# Substitutions in an antibody Fv modelled against a PPOX class oxidoreductase

A glutamate on a β-strand is the most distinctive residue of this site, placing a negative charge among nonpolar side chains. It belongs to the target, a TIGR03618 family F420-dependent PPOX class oxidoreductase from an Actinomycetes bacterium. All structures and outcomes described here are computed, and none rests on a binding measurement.

Target sequence: MSVMSSTNEKFLAILQGPYTGVLTTLFADGSPQSTPVWFLLDGDDVLFSTTAGAQKLRNIMGDGRATFAVYDPADDMSYVEVRGAIKISEDPTADTRDRIVQKHGYVDGSAFDAQGTQRFTLRLTPTKIIGR

Starting Fv: VH: QVQLQESGPGLVKPSETLSLTCAVSGYSLSRNDALGWIRQPPGKGLEWIGSISSSGSTYYNPSLKSRVTISVDTSKNQFSLKLSSVTAADTAVYYCAGRFKGQGKRDNWGQGTLVTVSS VL: QSVLTQPPSVSAAPGQKVTISCSGSSSEMRRFDTSWYQQLPGTAPKRLIYDDNKRPSGIPDRFSGSKSGTSATLGITGLQTGDEADYYCGTFDITTGRVFGGGTKLEIK

The predicted pose of the binder on its target:
């Protein structure tokens, strides 16, 4: 049984919503980097889309541990934090980008990227989900 | 159905440039497609040569990078490989390949073409 | 650069199961996904597994993949004579691109 499949319905509803969250990754010296991100719940995992050259991608290549926090802006006293590890995959057709932007109501994901942009999928597999 | 077909000379002299074209049919190339070249010396394993997006961003195997150029021509629905300064070690079956939107994470490969480097 | 090690050959009888291993020594294999490819005699390779353990559309579920650390495994159950082929693992290295293992010949006896 995965951590995601056993989490409560309130947390799942936040993770399915079209919200902006914060992904925290680690520099080589262990210090954190936090950036706002769009995301997608995909089965038991949380997906993000990044580009070649992004600092978060370099961080994950050295240390896959990460945390992701998100809340519904209409209910800012409630939030979810997902802790786990990230694996990287190629996304040469930018499918993860397109699925994410579609969740936020956009039809054409290619409008988000300059020509020649290379996309990667970040897959966060939870080891713990907490929140309020 | 997407199909890829390699074309080009099957025999190349040492020190000259190997030049191949891959024609794509059944699909119009876009900026999100991934296009690549892979080779396989006779009786040996696969070696990735490089990739290019339809928008022209290239990514090459470092062991070949100084000799490789991959380009795309979306108006002809084709992409190409040039490998300069060839030796007998470049004799191989050359495959073009692509990943296209809506293909369910499958790779699409051409049938391959043997290029022999010989004087 | 990454080196992916596979056994040169494996064999099994029709109807049985087999596993093929692929091991690497680089951190990039631990952070990046592994794919598996089947190359039937005289044909181009076909992708069997992506993202360590997922199957492209049309690949039957008797093909499976798994990965632990820098070691990946392709599993094939219900072996058929048409499964006799060369099998390659592959991974993506952000600096060098696609890297393939040396290949494993599956013999059905």
């Amino acid at each position: 049984m995965s951590v995601m499949s056993s989490t409560n319905e309130k947390f799942l509803a936040i993770l399915q919503g079209p919200y902006t969250g914060v992904l925290t990754t680690l520099f080589a010296d262990g210090s954190p980097q936090s950036t706002p991100v769009w995301f997608l719940l995909d089965g038991d995992d949380v997906l993000f889309s990044t580009t070649a050259g992004a600092q978060k991608l370099r961080n994950i290549m050295g240390d896959g541990r990460a945390t992701f926090a998100v809340y519904d802006p209409a209910d800012d006293m409630s939030y979810v934090e997902v802790r786990g590890a990230i694996k990287i995959s190629e996304d040469p057709t930018a499918d993860t980008r397109d699925r994410i932007v579609q969740k936020h109501g956009y039809v054409d994901g290619s409008a988000f990227d300059a020509q020649g942009t290379q996309r990667f999928t970040l897959r966060l597999t939870p080891t713990k989900i907490i929140g309020r | 159905q997407v199909q890829l077909q390699e074309s080009g000379p099957g025999l190349v002299k040492p020190s000259e440039t190997l030049s191949l074209t891959c024609a794509v049919s059944g699909y119009s190339l876009s900026r999100n497609d991934a296009l690549g070249w892979i080779r396989q010396p006779p009786g040996k394993g696969l070696e990735w040569i490089g990739s290019i997006s339809s928008s022209g961003s290239t990514y090459y195997n470092p062991s070949l990078k100084s000799r490789v150029t991959i380009s795309v021509d979306t108006s002809k629905n084709q992409f190409s490989l040039k490998l300069s300064s060839v030796t007998a070690a470049d004799t191989a079956v050359y495959y073009c390949a692509g990943r296209f939107k809506g293909q369910g994470k499958r790779d699409n490969w051409g049938q391959g073409t043997l290029v022999t480097v010989s004087s | 650069q990454s080196v992916l090690t596979q056994p040169p050959s494996v064999s099994a009888a029709p109807g049985q199961k087999v596993t093929i291993s692929c091991s690497g020594s680089s951190s990039e294999m631990r952070r990046f996904d592994t794919s598996w490819y089947q190359q039937l005699p005289g044909t181009a390779p076909k992708r069997l597994i992506y993202d360590d353990n997922k199957r492209p559309s049309g690949i039957p579920d008797r093909f499976s993949g798994s990965k632990s650390g820098t070691s990946a495994t392709l599993g094939i159950t219900g072996l058929q004579t048409g499964d006799e082929a060369d099998y390659y693992c592959g991974t993506f290295d952000i600096t060098t691109g696609r890297v393939f293992g040396g290949g494993t010949k599956l013999e059905i006896k």

Numbering is sequential along each chain and follows no antibody scheme. Binder residues are marked VH or VL, and unmarked residues are the target's. Each round is compared with the parent sequence, meaning the best design up to that point.

## 1. VH position 33

Substituting D to W at position 33 of VH, in CDR-H1, gives a far better predicted binder. The aspartate only grazes target P92, and the tryptophan lightly brushes both P92 and T93. More changes in CDR-H2: VH S55 now hydrogen bonds to G116 backbone to backbone and reaches the T117 backbone, while VH S57 leaves G116 for a hydrogen bond with Q118. The indole may therefore act indirectly, by reseating the neighbouring loop. The substitution is carried forward.

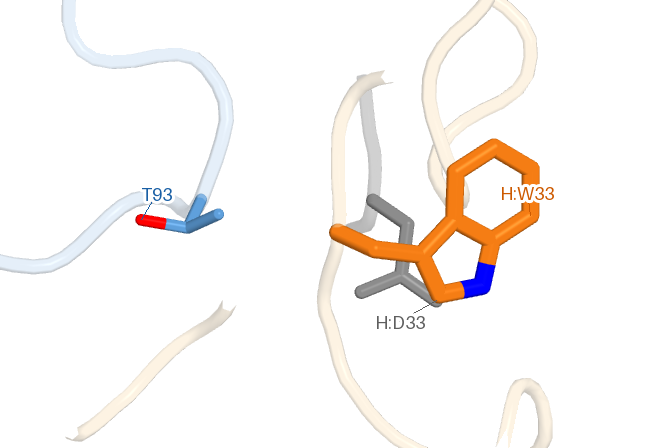
D to W at VH position 33 beside T93, with the old side chain gray, the new one orange and the target blue. In every panel, a dashed line is a polar contact in that particular model; the description keeps to bonds found in a majority of the models.

## 2. VH positions 33 and 99, VL position 56

This round combines W to D at position 33 and R to Y at position 99 of VH with P to A at position 56 of VL, and ranks far worse. In CDR-H3, VH Y99 rests against P92 in place of the arginine's salt bridge to E90. VH D33 hardly reaches T93, VH S57 loses Q118, and VL position 56 has no stable target contact in either form. Undoing the tryptophan is a plausible cause, although the three effects are not separated. The parent sequence stands.

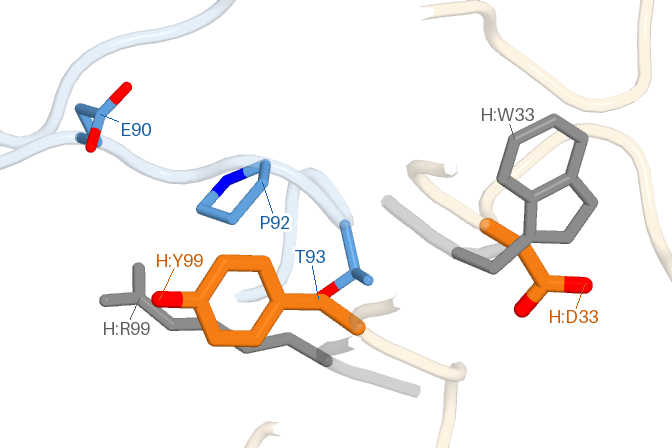
R to Y at VH position 99 and W to D at VH position 33, with target E90, P92 and T93.

## 3. VH position 56, VL positions 31 and 94

With G to Q at position 56 of VH, plus R to F at position 31 and I to V at position 94 of VL, the design scores below the parent sequence. VH Q56 makes fuller contact with Q115. In CDR-L1, VL F31 retains M61 and the main-chain bond to I88, but lacks the arginine's hydrogen bond to the I60 backbone and its contacts with D63 and G64. In CDR-L3, the shorter VL V94 loses F120 and only skims M61. Thinner nonpolar packing may contribute, though no single substitution can be blamed. None is kept.

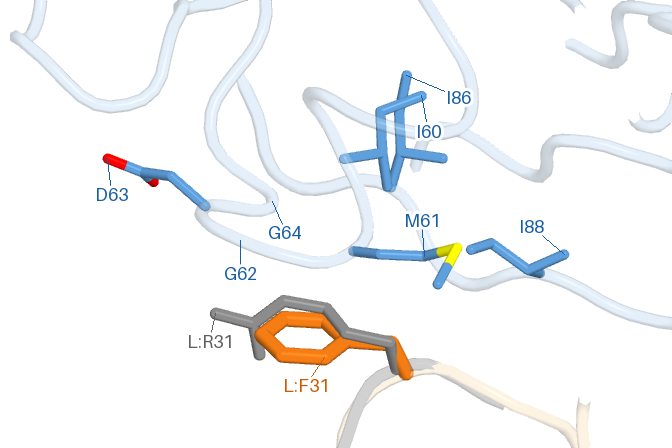
R to F at VL position 31, beside target I60 to G64, I86 and I88.

## 4. VH position 99

Alone, R to Q at position 99 of VH leaves the ranking about level. The salt bridge to E90 gives way to contact with P92, and VH N32 gains a hydrogen bond to the T93 backbone. This particular charge pair appears replaceable, but the parent sequence is unchanged.

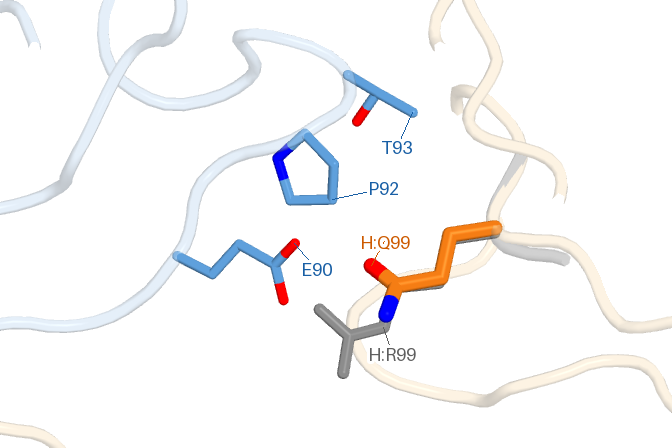
R to Q at VH position 99, with target E90, P92 and T93.

## 5. VH position 57

The variant with S to Y at position 57 of VH scores much like the parent sequence. Both side chains carry a hydroxyl, and both residues lie against Q118 and hydrogen bond to it, so the ring seems to add little. New hydrogen bonds from VH Y59 to Q118 and from VH N32 to the T93 backbone bring no evident benefit. Serine stays.

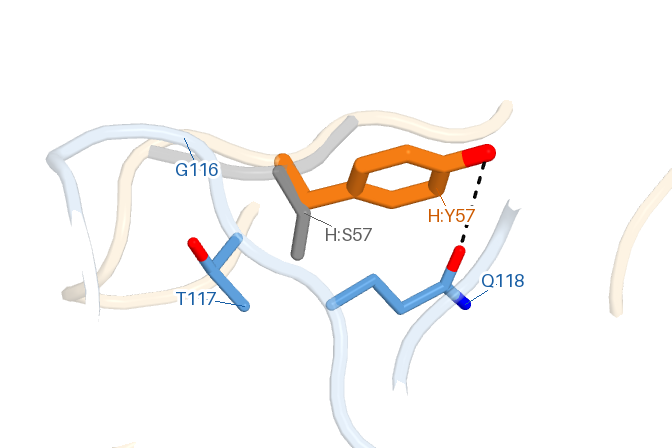
S to Y at VH position 57, alongside target G116, T117 and Q118.

## 6. VH position 34

After A to D at position 34 of VH, in CDR-H1, the design ranks better. Aspartate sits against P92 just as alanine does. Elsewhere, VL R98 settles more closely on E90, and VH N32 bonds to the T93 backbone. That bond also appears in rounds without improvement, so it is an unlikely explanation. The carboxylate might help position VL R98, but the contacts do not establish this. VH D34 joins the parent sequence.

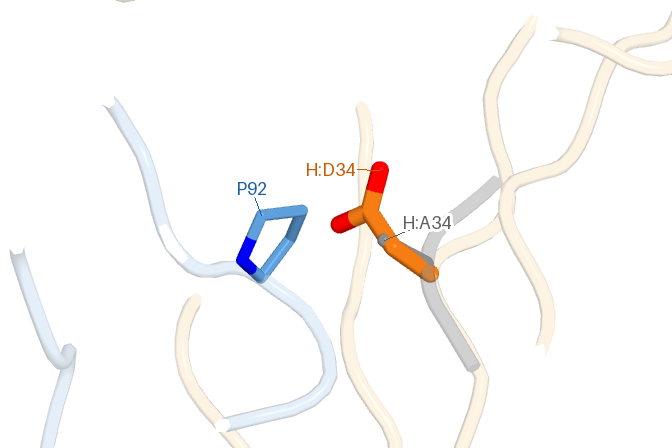
A to D at VH position 34, next to target P92.

## 7. VH position 53

Changing S to R at position 53 of VH, in CDR-H2, makes no clear difference to the ranking. Serine scarcely meets P92, whereas arginine lies against it and forms a salt bridge with E90. VH N32 gains a hydrogen bond to D98, while VH K101 loses its bond to the T93 backbone. The cost of desolvating another charge may offset the new pairing. The substitution is not retained.

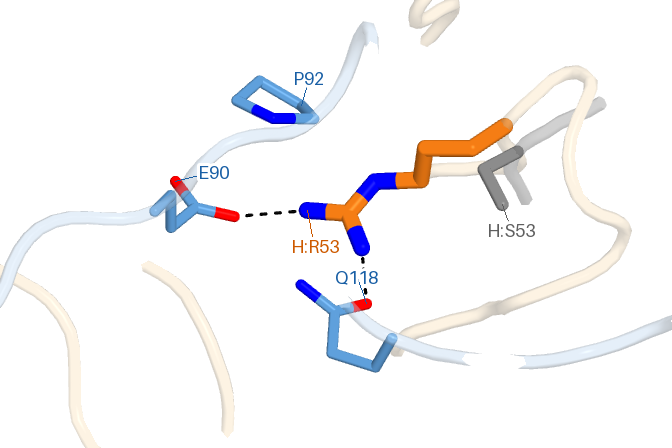
S to R at VH position 53, with target E90, P92 and Q118.

## 8. VL position 98

R to N at position 98 of VL, in CDR-L3, produces a far poorer predicted binder. The arginine lies along E90 and pairs with its charge, while the short, neutral asparagine is almost out of reach. No other contact changes, which points to this lost interaction as the cause. Arginine remains.

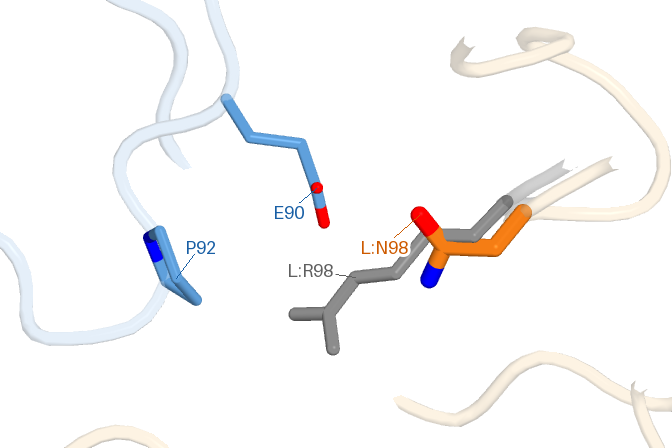
R to N at VL position 98, with target E90 and P92.

## 9. VH positions 53 and 59, VL position 32

Together, S to Y at position 53 and Y to R at position 59 of VH and F to H at position 32 of VL score far below the parent sequence. VH Y53 hydrogen bonds to E90, but VH R59 gives up close contact with Q118, and VH D34 now lies near the like charge of E90. In CDR-L1, VL F32 covers M61, I88 and F120, whereas histidine keeps only M61, and VL D33 loses its main-chain bond to I88. A polar ring probably suits this hydrophobic patch poorly, though the other substitutions may share the blame. All are discarded.

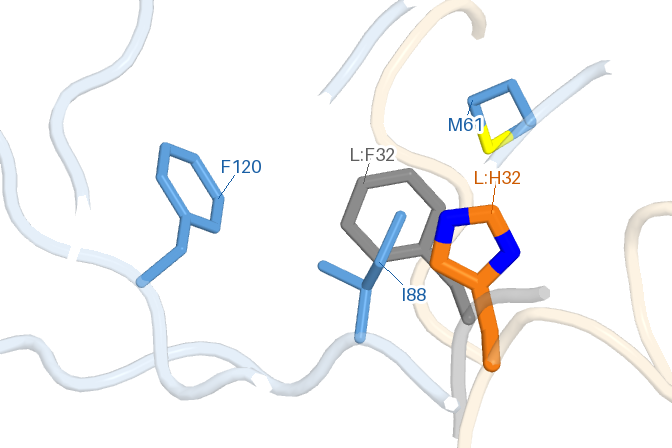
F to H at VL position 32, among target M61, I88 and F120.

## 10. VH position 99, VL positions 31 and 95

Combining R to W at position 99 of VH with R to A at position 31 and T to S at position 95 of VL yields a better predicted binder. VH W99 trades the salt bridge for packing across E90 and P92. VL A31 preserves the M61 contact and the main-chain bond to I88 but releases I60 and G64, and neighbouring VL R30 now hydrogen bonds to the I60 and M61 backbones. The VL D51 backbone gains a bond to K87, and VH N32 loses its bond to T93. VL position 95 makes no lasting contact before or after.

The broad indole and the rearranged CDR-L1 could each help, but their contributions are not isolated. All three substitutions enter the parent sequence.

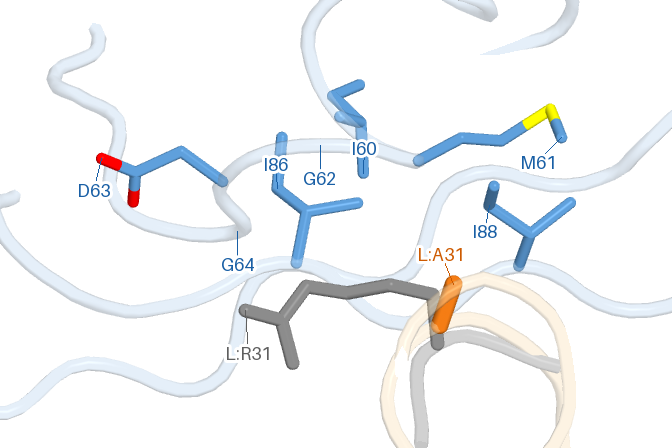
R to A at VL position 31, beside target I60 to G64, I86 and I88.

## 11. VL position 98

On the updated parent sequence, R to N at position 98 of VL ranks worse. The salt bridge and packing with E90 again shrink to a marginal touch. Contacts of VH W99 with E90, VH K101 with D95 and VL D51 with K87 also disappear. The penalty in both backgrounds suggests that E90 needs a positive partner at this position, and the arginine is kept.

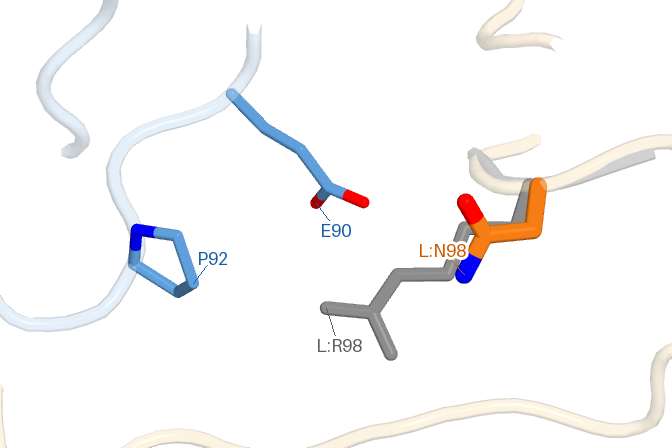
R to N at VL position 98, near target E90 and P92.

## 12. VH position 56

With G to D at position 56 of VH, in CDR-H2, the design is on a par with the parent sequence. Glycine brushes Q115 and G116, and aspartate hydrogen bonds to Q115. Meanwhile VH W99 slips off E90 and VL D51 loses its bond to K87, so gains and losses may cancel. Glycine is retained.

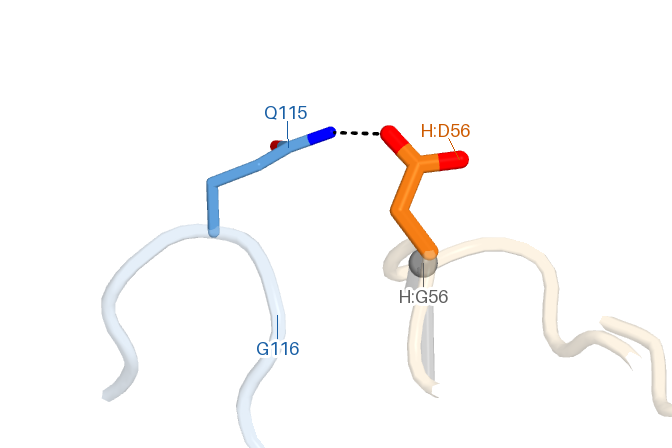
G to D at VH position 56, with target Q115 and G116.

## 13. VL position 92

The substitution F to H at position 92 of VL, in CDR-L3, scores far below the parent sequence. Histidine still contacts E90 and F120 and even adds a hydrogen bond to E90, while VH K101 loses its packing against D95. These contacts do not explain so large a drop. Burying a polar imidazole beside F120 may cost more than the hydrogen bond returns. Phenylalanine stays.

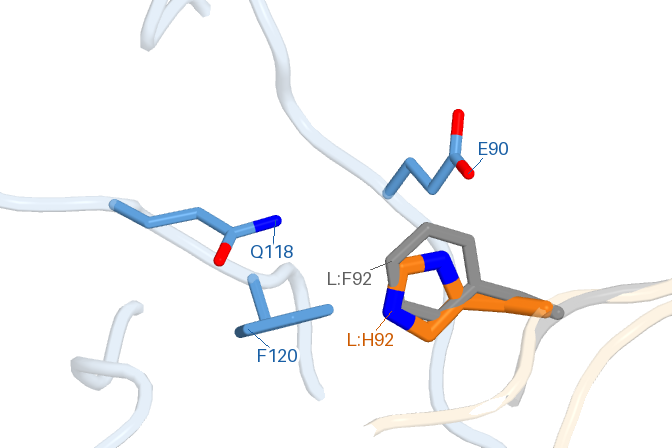
F to H at VL position 92, with target E90, Q118 and F120.

## 14. VL position 32

Introducing F to Y at position 32 of VL makes a far poorer predicted binder. Tyrosine keeps I88 but loses M61 and F120. VL A31 also leaves M61, and the bonds from VL D33 to I88 and VL D51 to K87 break. A new salt bridge from VL D51 to R123 and contacts of VL I94 with L57 and I88 do not compensate. The added hydroxyl probably fits badly in this nonpolar patch and displaces CDR-L1. The substitution is dropped.

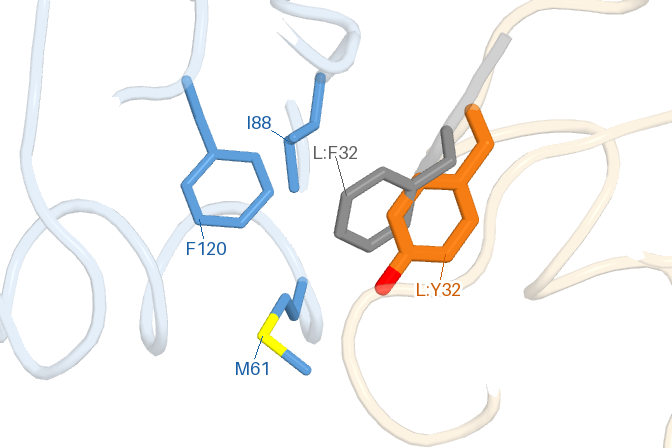
F to Y at VL position 32, among target M61, I88 and F120.

## The resulting design

The best design overall comes from round 10. It ranks far better than the starting Fv, and its interface is predicted with confidence. It differs from the start by VH W33, VH D34, VH W99, VL A31 and VL S95.

Final Fv: VH: QVQLQESGPGLVKPSETLSLTCAVSGYSLSRNWDLGWIRQPPGKGLEWIGSISSSGSTYYNPSLKSRVTISVDTSKNQFSLKLSSVTAADTAVYYCAGWFKGQGKRDNWGQGTLVTVSS VL: QSVLTQPPSVSAAPGQKVTISCSGSSSEMRAFDTSWYQQLPGTAPKRLIYDDNKRPSGIPDRFSGSKSGTSATLGITGLQTGDEADYYCGTFDISTGRVFGGGTKLEIK

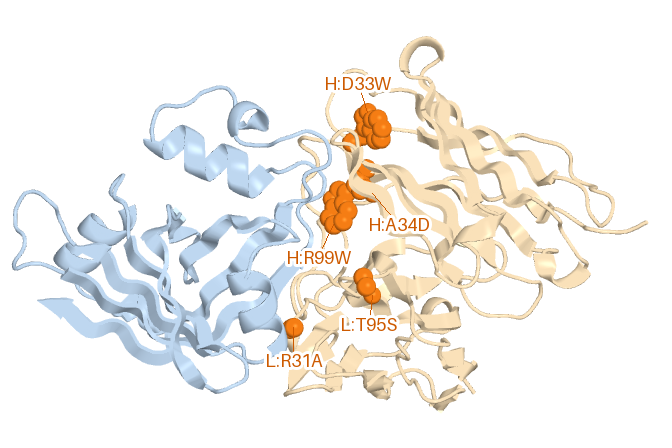
The whole final complex, with the target pale blue, the binder pale orange and side chains that differ from the start as orange spheres.

## What the target asks of a binder

The predictions favor an arginine at VL position 98 paired with E90, together with nonpolar cover for M61, I88 and F120. Phenylalanines at VL positions 32 and 92 supply that cover, probably helped by VL I94, while the CDR-L1 main chain hydrogen bonds to I88.

Near P92 and T93, they favor VH W33 and VH D34, each supported by a single substitution and possibly acting indirectly. VH position 99 needs no charge, although tryptophan there and alanine at VL position 31 are supported only as part of a group. Salt bridges from VH K101 to D95 and D98, and from VL D52 to K87, also feature in the modelled interface but are untested.

The predictions give little reward for extra polar contacts from VH positions 53, 56 or 57. They argue against replacing VL R98 with a short neutral residue, and against more polar rings at VL positions 32 and 92, even where a new hydrogen bond forms.